# Substitutions in a minibinder against a histidine kinase domain

The target was a signal transduction histidine kinase dimerisation/phosphoacceptor domain-containing protein from an Actinomycetes bacterium.

Target sequence: MSENRPSGPDEQALIVLGRLTQGALHEIANPLLALNGCAELALADAEQGQKLRSRLEIVQQTGQEITEIVRALQGFVRLQHEDAAQLSLADAAESAAALVRRVVPLADERVSVRVVDEPKVHARPATVASLLAGLLLDALAAGGHDPVEIVVAREGGHAVAAVTGGGELRLEAAG

Starting binder, 63 residues: MSLKERAKERLKRLIKEKNFMGAVRAMDEYVSEASEEGPEEKREAPDLIDEMLDEFLEEFLGV

Computed backbone of the complex, before any changes:
């Protein structure tokens, strides 16, 4: 498939949404299989009066994991309705990292944010979230098993979020 | 039927049937298809996904 660069905010957001949706699919599959298995065992336990409570607690915990993945994706989508505002780039990077950790396999310990400065930008939250999530997704796809660190700093008149060994997002600083 | 209308009908059916894996697959397919369409289809996609995620959660949580 040829590599296309998005030409506008709508295209970038949709490309990132597609990648996050595919990640969510992969991350939901194992919990759903486990949920079905635990439900079958709980039904058998109810007939025999054994460890029913313990198995139902596992079903509840597993359902919560799926719910959290779905809500993370929905939170990203809902940013489309927020107007441009003054945003902390460091906070946006933390939010993008948290989102990517929920939808990329084995990302829990791979993705970190290092905050050198806390620059502000004036932008739509959806635009910043999409660009940051895209940087992290690109780095995770390229890096094998290596850690992915995104470093947030102010460089002169710019707010910069840079992935070590990868790309960067550079915006005019608001303050 | 438009891409959005077809996707919506399919997603509502999968969610109602409690086929949650199928629903997430259909969302992924819809987003991919919308990315190859014009500006209107691209703008519509996040809103339909939001709406369908609401229905997903309602059905999954039993509310």
């Amino acid at each position: 498939m040829s590599e296309n660069r998005p030409s506008g905010p709508d295209e970038q957001a949709l490309i990132v949404l597609g990648r996050l949706t595919q990640g969510a699919l992969h991350e939901i599959a194992n919990p759903l299989l486990a949920l079905n298995g635990c439900a079958e065992l709980a039904l058998a336990d109810a007939e025999q009066g054994q460890k029913l409570r313990s198995r139902l607690e596992i079903v509840q915990q597993t359902g919560q994991e799926i719910t959290e993945i779905v809500r993370a994706l929905q939170g990203f989508v809902r940013l489309q309705h927020e107007d441009a505002a003054q945003l902390s780039l460091a906070d946006a990077a933390e939010s993008a990292a948290a989102l990517v950790r929920r939808v990329v396999p084995l990302a829990d310990e791979r993705v970190s944010v290092r905050v050198v400065d806390e620059p502000k930008v004036h932008a739509r939250p959806a635009t910043v979230a999409s660009l940051l999530a895209g940087l992290l997704l690109d780095a995770l796809a390229a890096g094998g098993h290596d850690p992915v660190e995104i470093v947030v700093a102010r460089e002169g008149g710019h707010a910069v979020a840079a992935v070590t060994g990868g790309g960067e997002l550079r915006l005019e600083a608001a303050g | 039927m438009s891409l959005k209308e077809r996707a919506k009908e399919r997603l509502k059916r999968l969610i109602k049937e409690k086929n949650f894996m199928g629903a997430v697959r259909a969302m992924d397919e819809y987003v991919s298809e919308a990315s190859e369409e014009g500006p209107e289809e691209k703008r519509e996609a996040p809103d339909l996904i939001d709406e369908m995620l609401d229905e997903f959660l309602e059905e999954f949580l039993g509310v």

The site lay on the target's helices, spanning E11 to L35 and G63 to H81. It mixed hydrophobic residues such as L14, L17, L32 and V70 with polar and charged ones such as Q22, R71, Q74 and R78.

All structures and effects here came from prediction, and real binding may differ. Each trial made substitutions in the parent sequence, the best binder up to that point, and was compared with it. The starting binder could not be placed on the target with confidence.

## Trial 1

D47N+I49L+D50S, in the binder's helix 3, underperformed in silico. It removed two negative charges and reshaped a hydrophobic side chain. Neither version docked reliably, so no contacts could explain the drop.

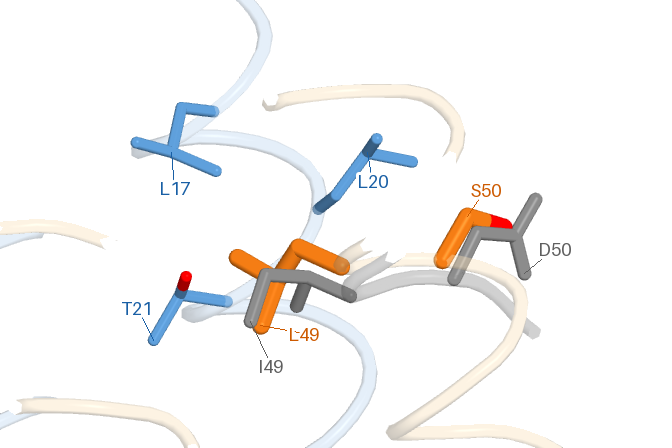
D50S and I49L near target L17, L20 and T21, with the old binder overlaid on the new pose; old side chains are gray, new ones orange and target residues blue. Only one of the repeated predictions is pictured each time, with dashes for its possible hydrogen bonds; some don't hold up in repeat predictions, and the text doesn't count them.

## Trial 2

With R43N+D50P+L53M, computed binding went down. Proline tends to disrupt a helix and may have done so in helix 3, but the pose remained uncertain and the three effects could not be separated.

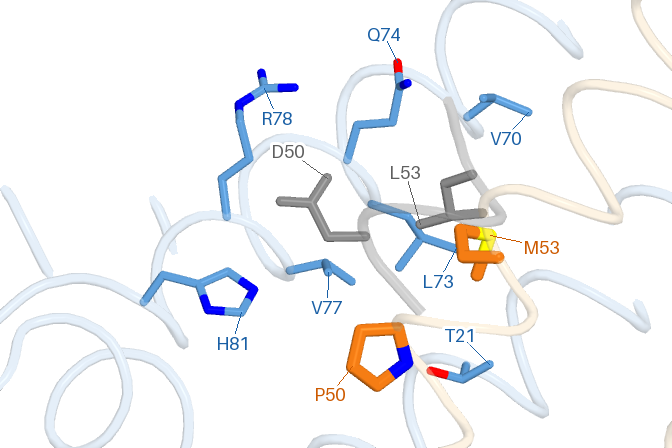
D50P and L53M with target V70, L73, Q74, V77 and R78.

## Trial 3

P46D was predicted to weaken binding. It replaced a rigid, nonpolar ring in helix 3 with a charged group. Without a dependable pose, the cause stayed unclear.

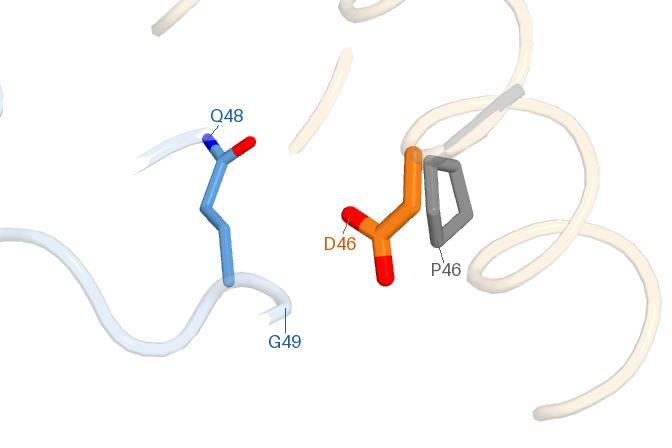
P46D near target Q48 and G49, with the old binder overlaid on the new pose.

## Trial 4

D54A+L57Y made the modelled interaction weaker. Helix 3 lost a carboxylate and gained a bulky aromatic ring, and the binder still found no settled position.

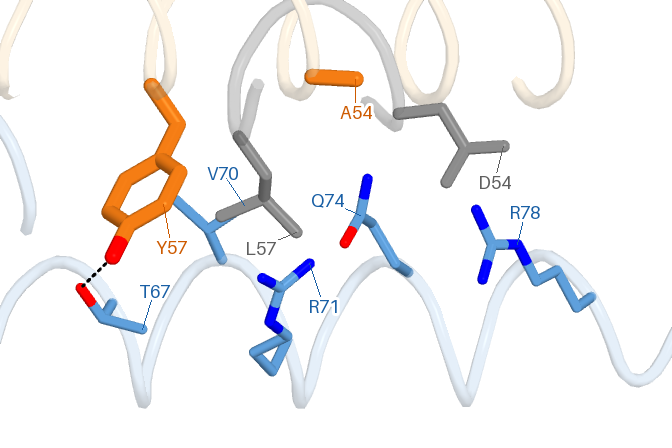
L57Y and D54A with target T67, V70, R71, Q74 and R78.

## Trial 5

F60L left computed binding about the same. The new leucine in helix 3 rested against target I66, but this contact brought no clear advantage, and the starting binder remained the parent sequence.

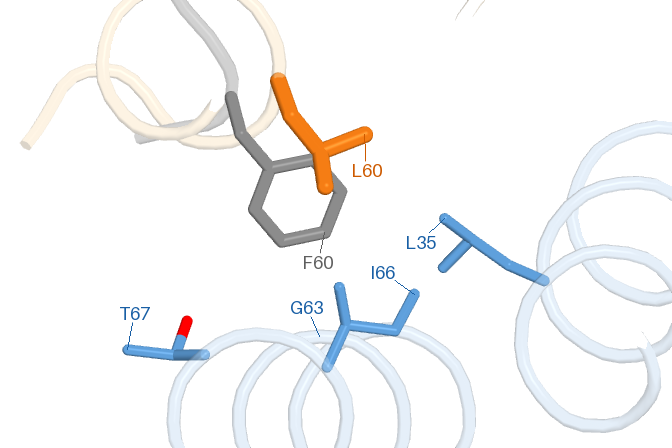
F60L with target L35, G63, I66 and T67.

## Trial 6

M21W+I49F+F56G was predicted to diminish binding. It enlarged hydrophobic side chains in helices 2 and 3 and left a glycine, a poor helix former, at 56. The placement was too uncertain to show what mattered.

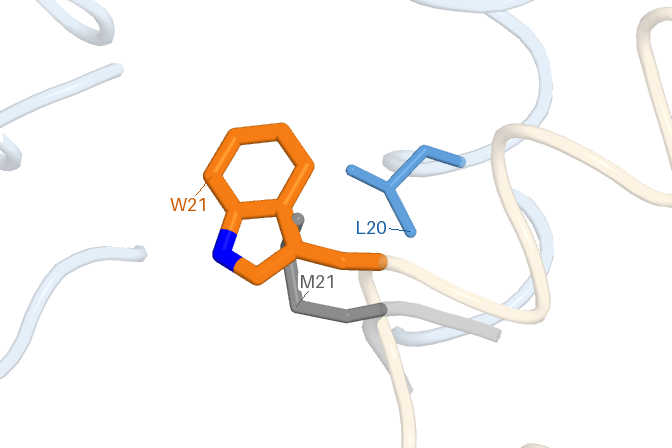
M21W near target L20, with the old binder overlaid on the new pose.

## Trial 7

M27I+L57W underperformed the parent sequence in silico. As in trial 4, a large aromatic residue at binder position 57 accompanied a loss, but it again came with another substitution and no trustworthy pose.

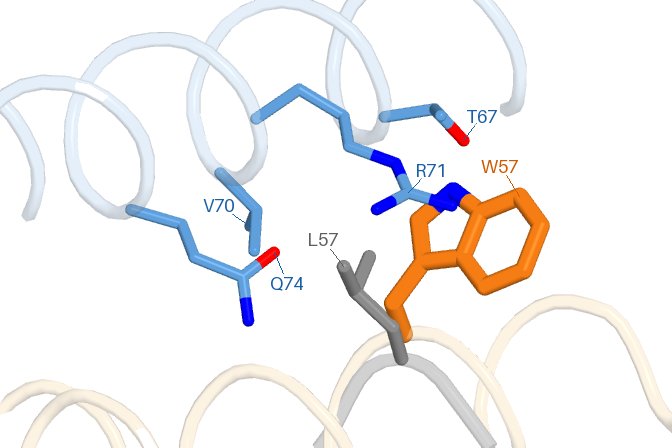
L57W with target T67, V70, R71 and Q74.

## Trial 8

L11I+A45L was predicted to strengthen binding. The binder now took a defined pose, with its L45, in helix 3, lying against target L17. Leucine reaches farther than alanine and can bury more of a hydrophobic neighbour, which probably helped. Binder I11, in helix 1, made no lasting target contact, though an indirect contribution could not be excluded. This became the parent sequence.

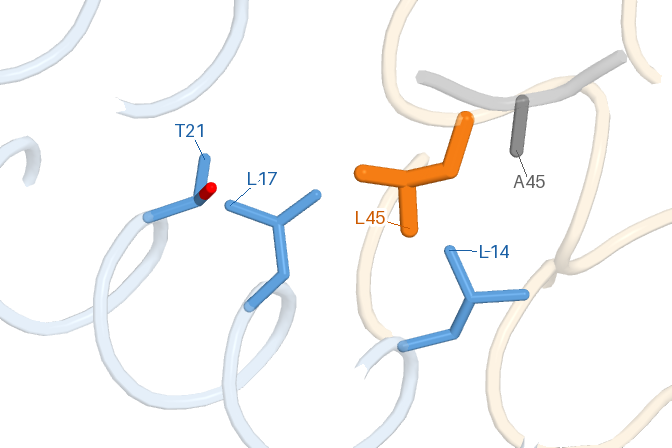
A45L with target L14, L17 and T21.

## Trial 9

D28L sent computed binding sharply down. Binder D28, in helix 2, had hydrogen-bonded to target Q22 and H26, including a bond to Q22 involving the backbone. Leucine's side chain cannot form hydrogen bonds, and the defined pose disappeared. This lone substitution suggested that D28 was a polar anchor.

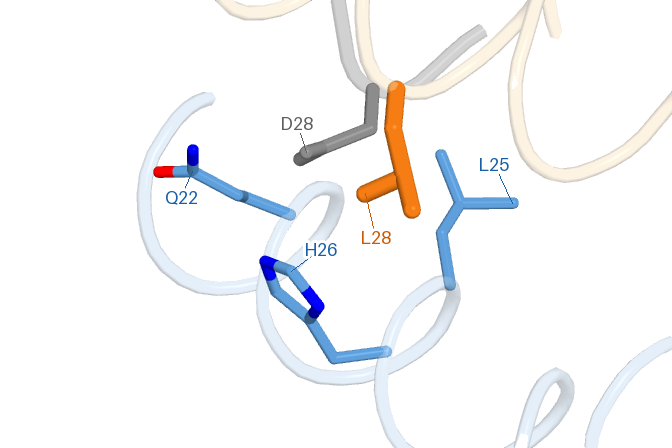
D28L with target Q22, L25 and H26.

## Trial 10

R25K made no appreciable difference to predicted binding. Both side chains at this helix 2 position were positively charged, and neither engaged the target consistently. The parent sequence kept its arginine.

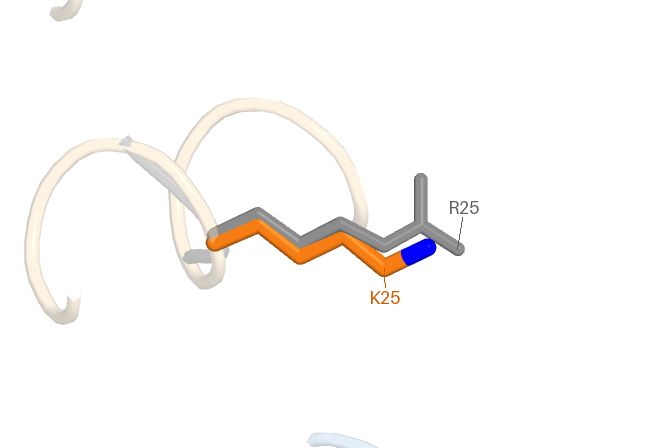
R25K, with no target residue close enough to be drawn.

## Trial 11

The modelled interaction got weaker with S32R+P39S+D50N. Binder D50 had hydrogen-bonded to target Q74 and formed a salt bridge with R78, whereas neutral N50 only grazed that area. Binder R32 lost the serine's hydrogen bond to target Q22, and the backbone bond between D28 and Q22 also went. New contacts, a hydrogen bond from binder S39 to target E11 and packing of binder L61 against target T67, apparently did not compensate.

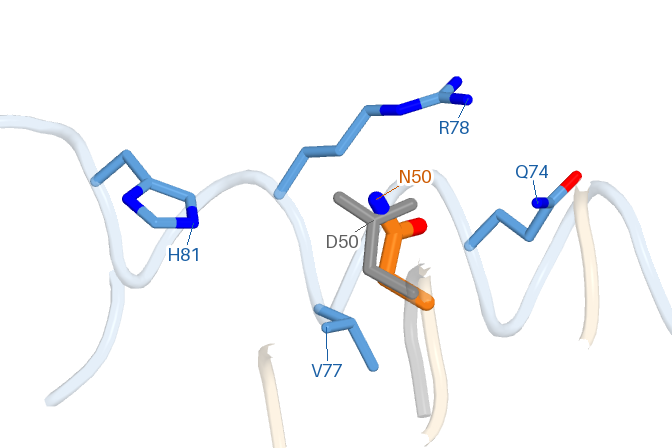
D50N with target Q74, V77, R78 and H81.

## Trial 12

F20L+D28G+D54N was predicted to weaken binding greatly, and the binder no longer docked reliably. In the parent sequence, F20 had leaned on target L32, D28 had bonded to target Q22 and H26, and D54 had a hydrogen bond to target Q74 and a salt bridge with R78. Given trial 9, losing D28 might have been enough on its own.

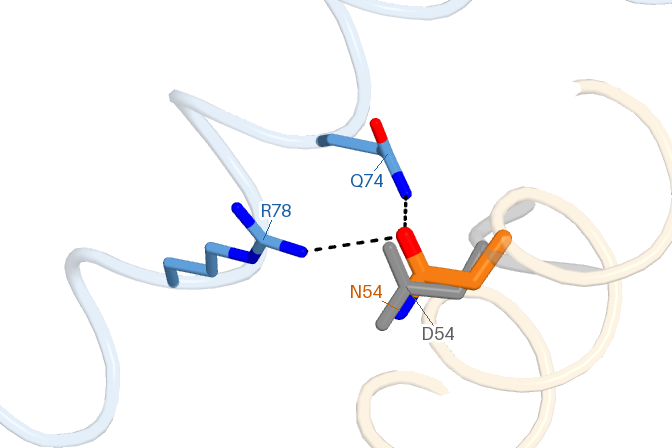
D54N with target Q74 and R78.

## Trial 13

D50E outperformed the parent sequence in silico. The glutamate kept the salt bridge with target R78 and gave up the hydrogen bonds to Q74. Instead it bonded to target Q80 and H81 and lay along V77, R78 and H81. Binder D47 switched its hydrogen bond from target H81 to Q80, and binder I49 met target L17. An extra methylene seemed to let the same charge reach farther while adding packing surface. D50E was carried forward.

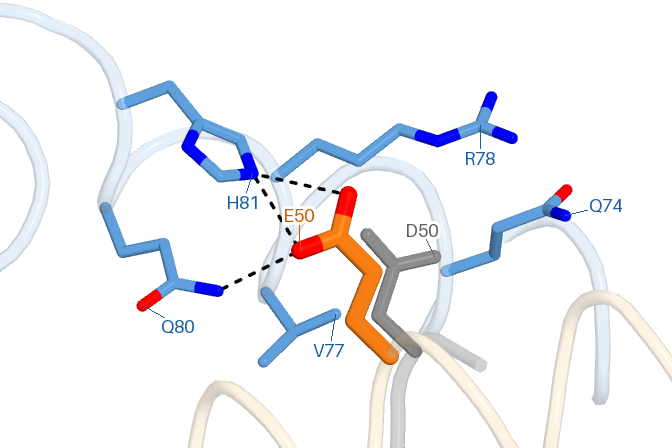
D50E with target Q74, V77, R78, Q80 and H81.

## Trial 14

With D47E+F60L+L61F, computed binding fell steeply. Binder E47 lost the hydrogen bond to target Q80. Binder F60 had covered target L35, G63 and I66, but L60 held no stable contact, while F61 settled against G63 and I66 in place of the leucine's contact with T67. Farther away, binder V24 lost target L32 and binder D28 lost target H26. F60L alone had been neutral in the starting binder, so the damage could not simply be assigned to it.

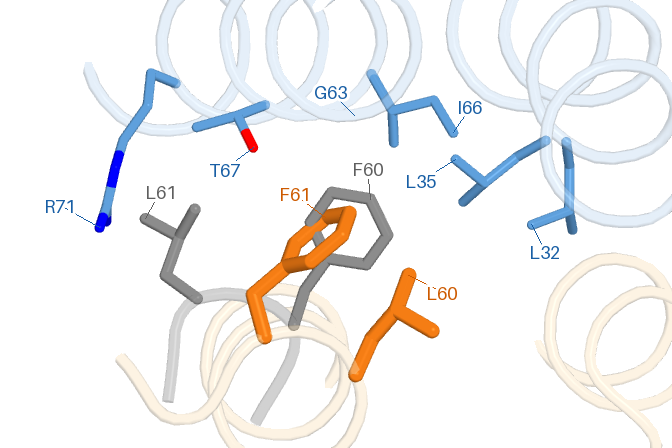
F60L and L61F with target L35, G63, I66 and T67.

## Trial 15

E41A+K42L+L61E was predicted to boost binding. Binder E61 traded leucine's packing against target T67 for a salt bridge with R71. Binder L42 gave up lysine's salt bridge with target E11 but stayed against L14 and I15, a nonpolar patch suited to leucine. Position 41 had no regular contact either way, and binder L45 took over from I49 at target L17. The new charge pair and the hydrophobic match were both plausible contributors. All three substitutions entered the parent sequence.

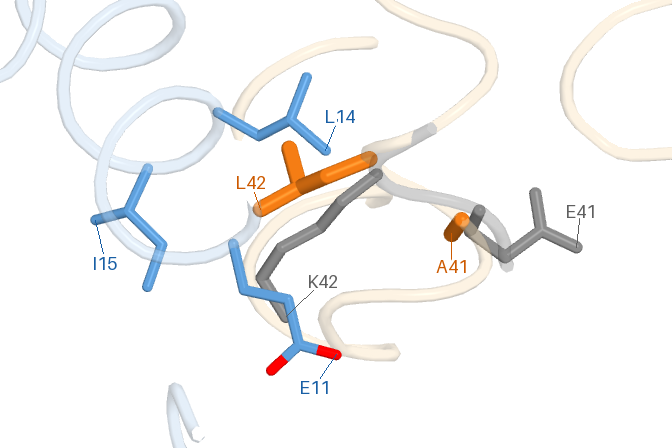
K42L and E41A with target E11, L14 and I15.

## Trial 16

F20I made the modelled interaction much weaker. The isoleucine still touched target L32, but binder V24 lost that residue and binder D28 lost its hydrogen bond to target H26. Binder L45 left target L17, while binder I49 picked up target L17 and V77. These scattered changes suggested that the broad aromatic ring helped seat the whole binder in a way that a smaller, branched side chain could not.

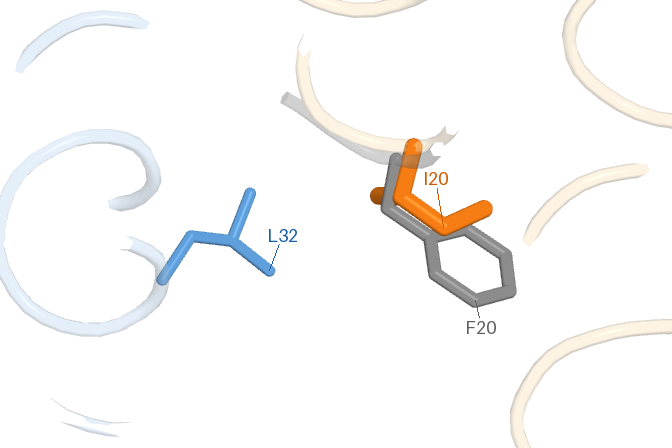
F20I with target L32.

## Trial 17

M27I+D28N+V31T, all in helix 2, underperformed in silico. Binder I27 still met target L25, and T31 kept valine's contacts with target G18, T21 and Q22. Binder N28, however, merely rested against target Q22 and L25, without the aspartate's hydrogen bonds. Binder S32 also lost its bond to Q22, and binder L45 slipped off target L17. The broken polar network was the likeliest cause, although D28N was not tested alone.

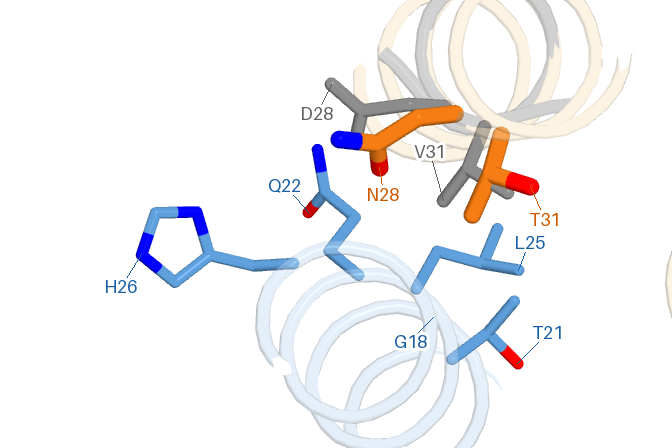
V31T and D28N with target G18, T21, Q22, L25 and H26.

## Trial 18

Computed binding went up with S35E+M52S+E55L. Binder E35, in helix 2, brushed target I15, G18, R19 and Q22, where serine had made no persistent contact. Positions 52 and 55, in helix 3, stayed out of steady contact. A negative charge near target R19 may have helped, but no salt bridge appeared and the contacts did not really explain the gain. This became the parent sequence.

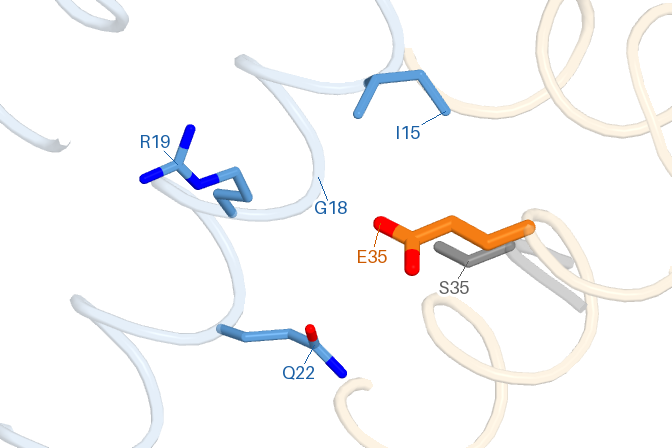
S35E with target I15, G18, R19 and Q22.

## Trial 19

V31N+P46N+F60V was predicted to diminish binding severely, and the defined pose was lost. Binder V31 had sat against target G18, T21 and Q22, binder P46 against target L14, L17 and Q80, and binder F60 against target L35, G63 and I66. Two polar replacements and a smaller side chain probably undermined packing along the interface, with their separate shares unknown.

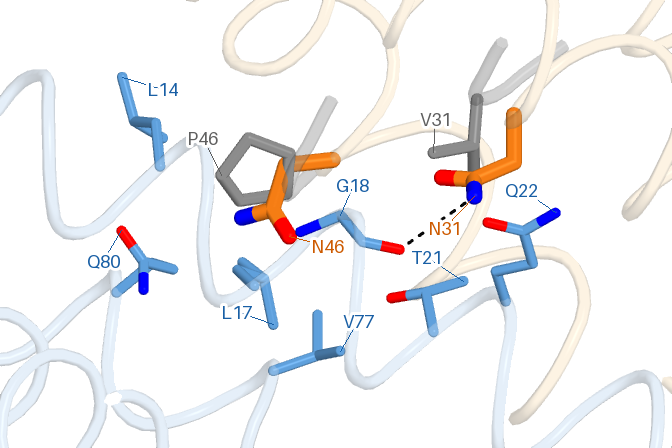
P46N and V31N with target L14, L17, G18, T21, Q22 and Q80.

## The final design

The best design came from trial 18 and carried L11I+S35E+E41A+K42L+A45L+D50E+M52S+E55L+L61E. It far outperformed the starting binder in silico, with a confidently predicted interface formed by helices 2 and 3.

Final sequence: MSLKERAKERIKRLIKEKNFMGAVRAMDEYVSEAEEEGPEALRELPDLIEESLDLFLEEFEGV

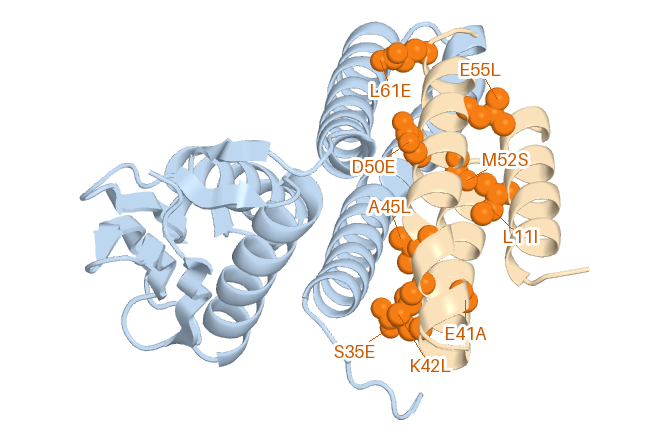
The final complex, with the target pale blue, the binder pale orange and side chains that differ from the start as orange spheres.

## What this target wants from a binder

The predictions favored nonpolar side chains along the target's helices. In helix 2, binder F20 and M21 covered the area around target L32, V24 and M27 met target L25, and V31 sat over target G18, T21 and Q22. In helix 3, binder L42, L45 and P46 covered target L14 and L17, and I49 met target T21. Binder L53, F56, L57 and F60 ran along the target from Q74 to G63. Of these positions, lone substitutions supported phenylalanine at 20 and, before the pose was defined, proline at 46.

The predictions also favored acidic residues facing the target's polar groups. Binder D28 bonded to target Q22 and H26, with S32 also holding Q22. Binder E50 paired with target R78 and reached Q80 and H81, outperforming the shorter aspartate. Binder D47 with target Q80, D54 with target Q74 and R78, and E61 with target R71 completed the pattern, though none was tested alone.

The clearest changes to avoid, by prediction, were replacing binder D28 and shrinking F20. Removing the charge at 50 or 54, placing a large aromatic at 57, or making 31 polar also accompanied weaker computed binding, but only in combination with other substitutions.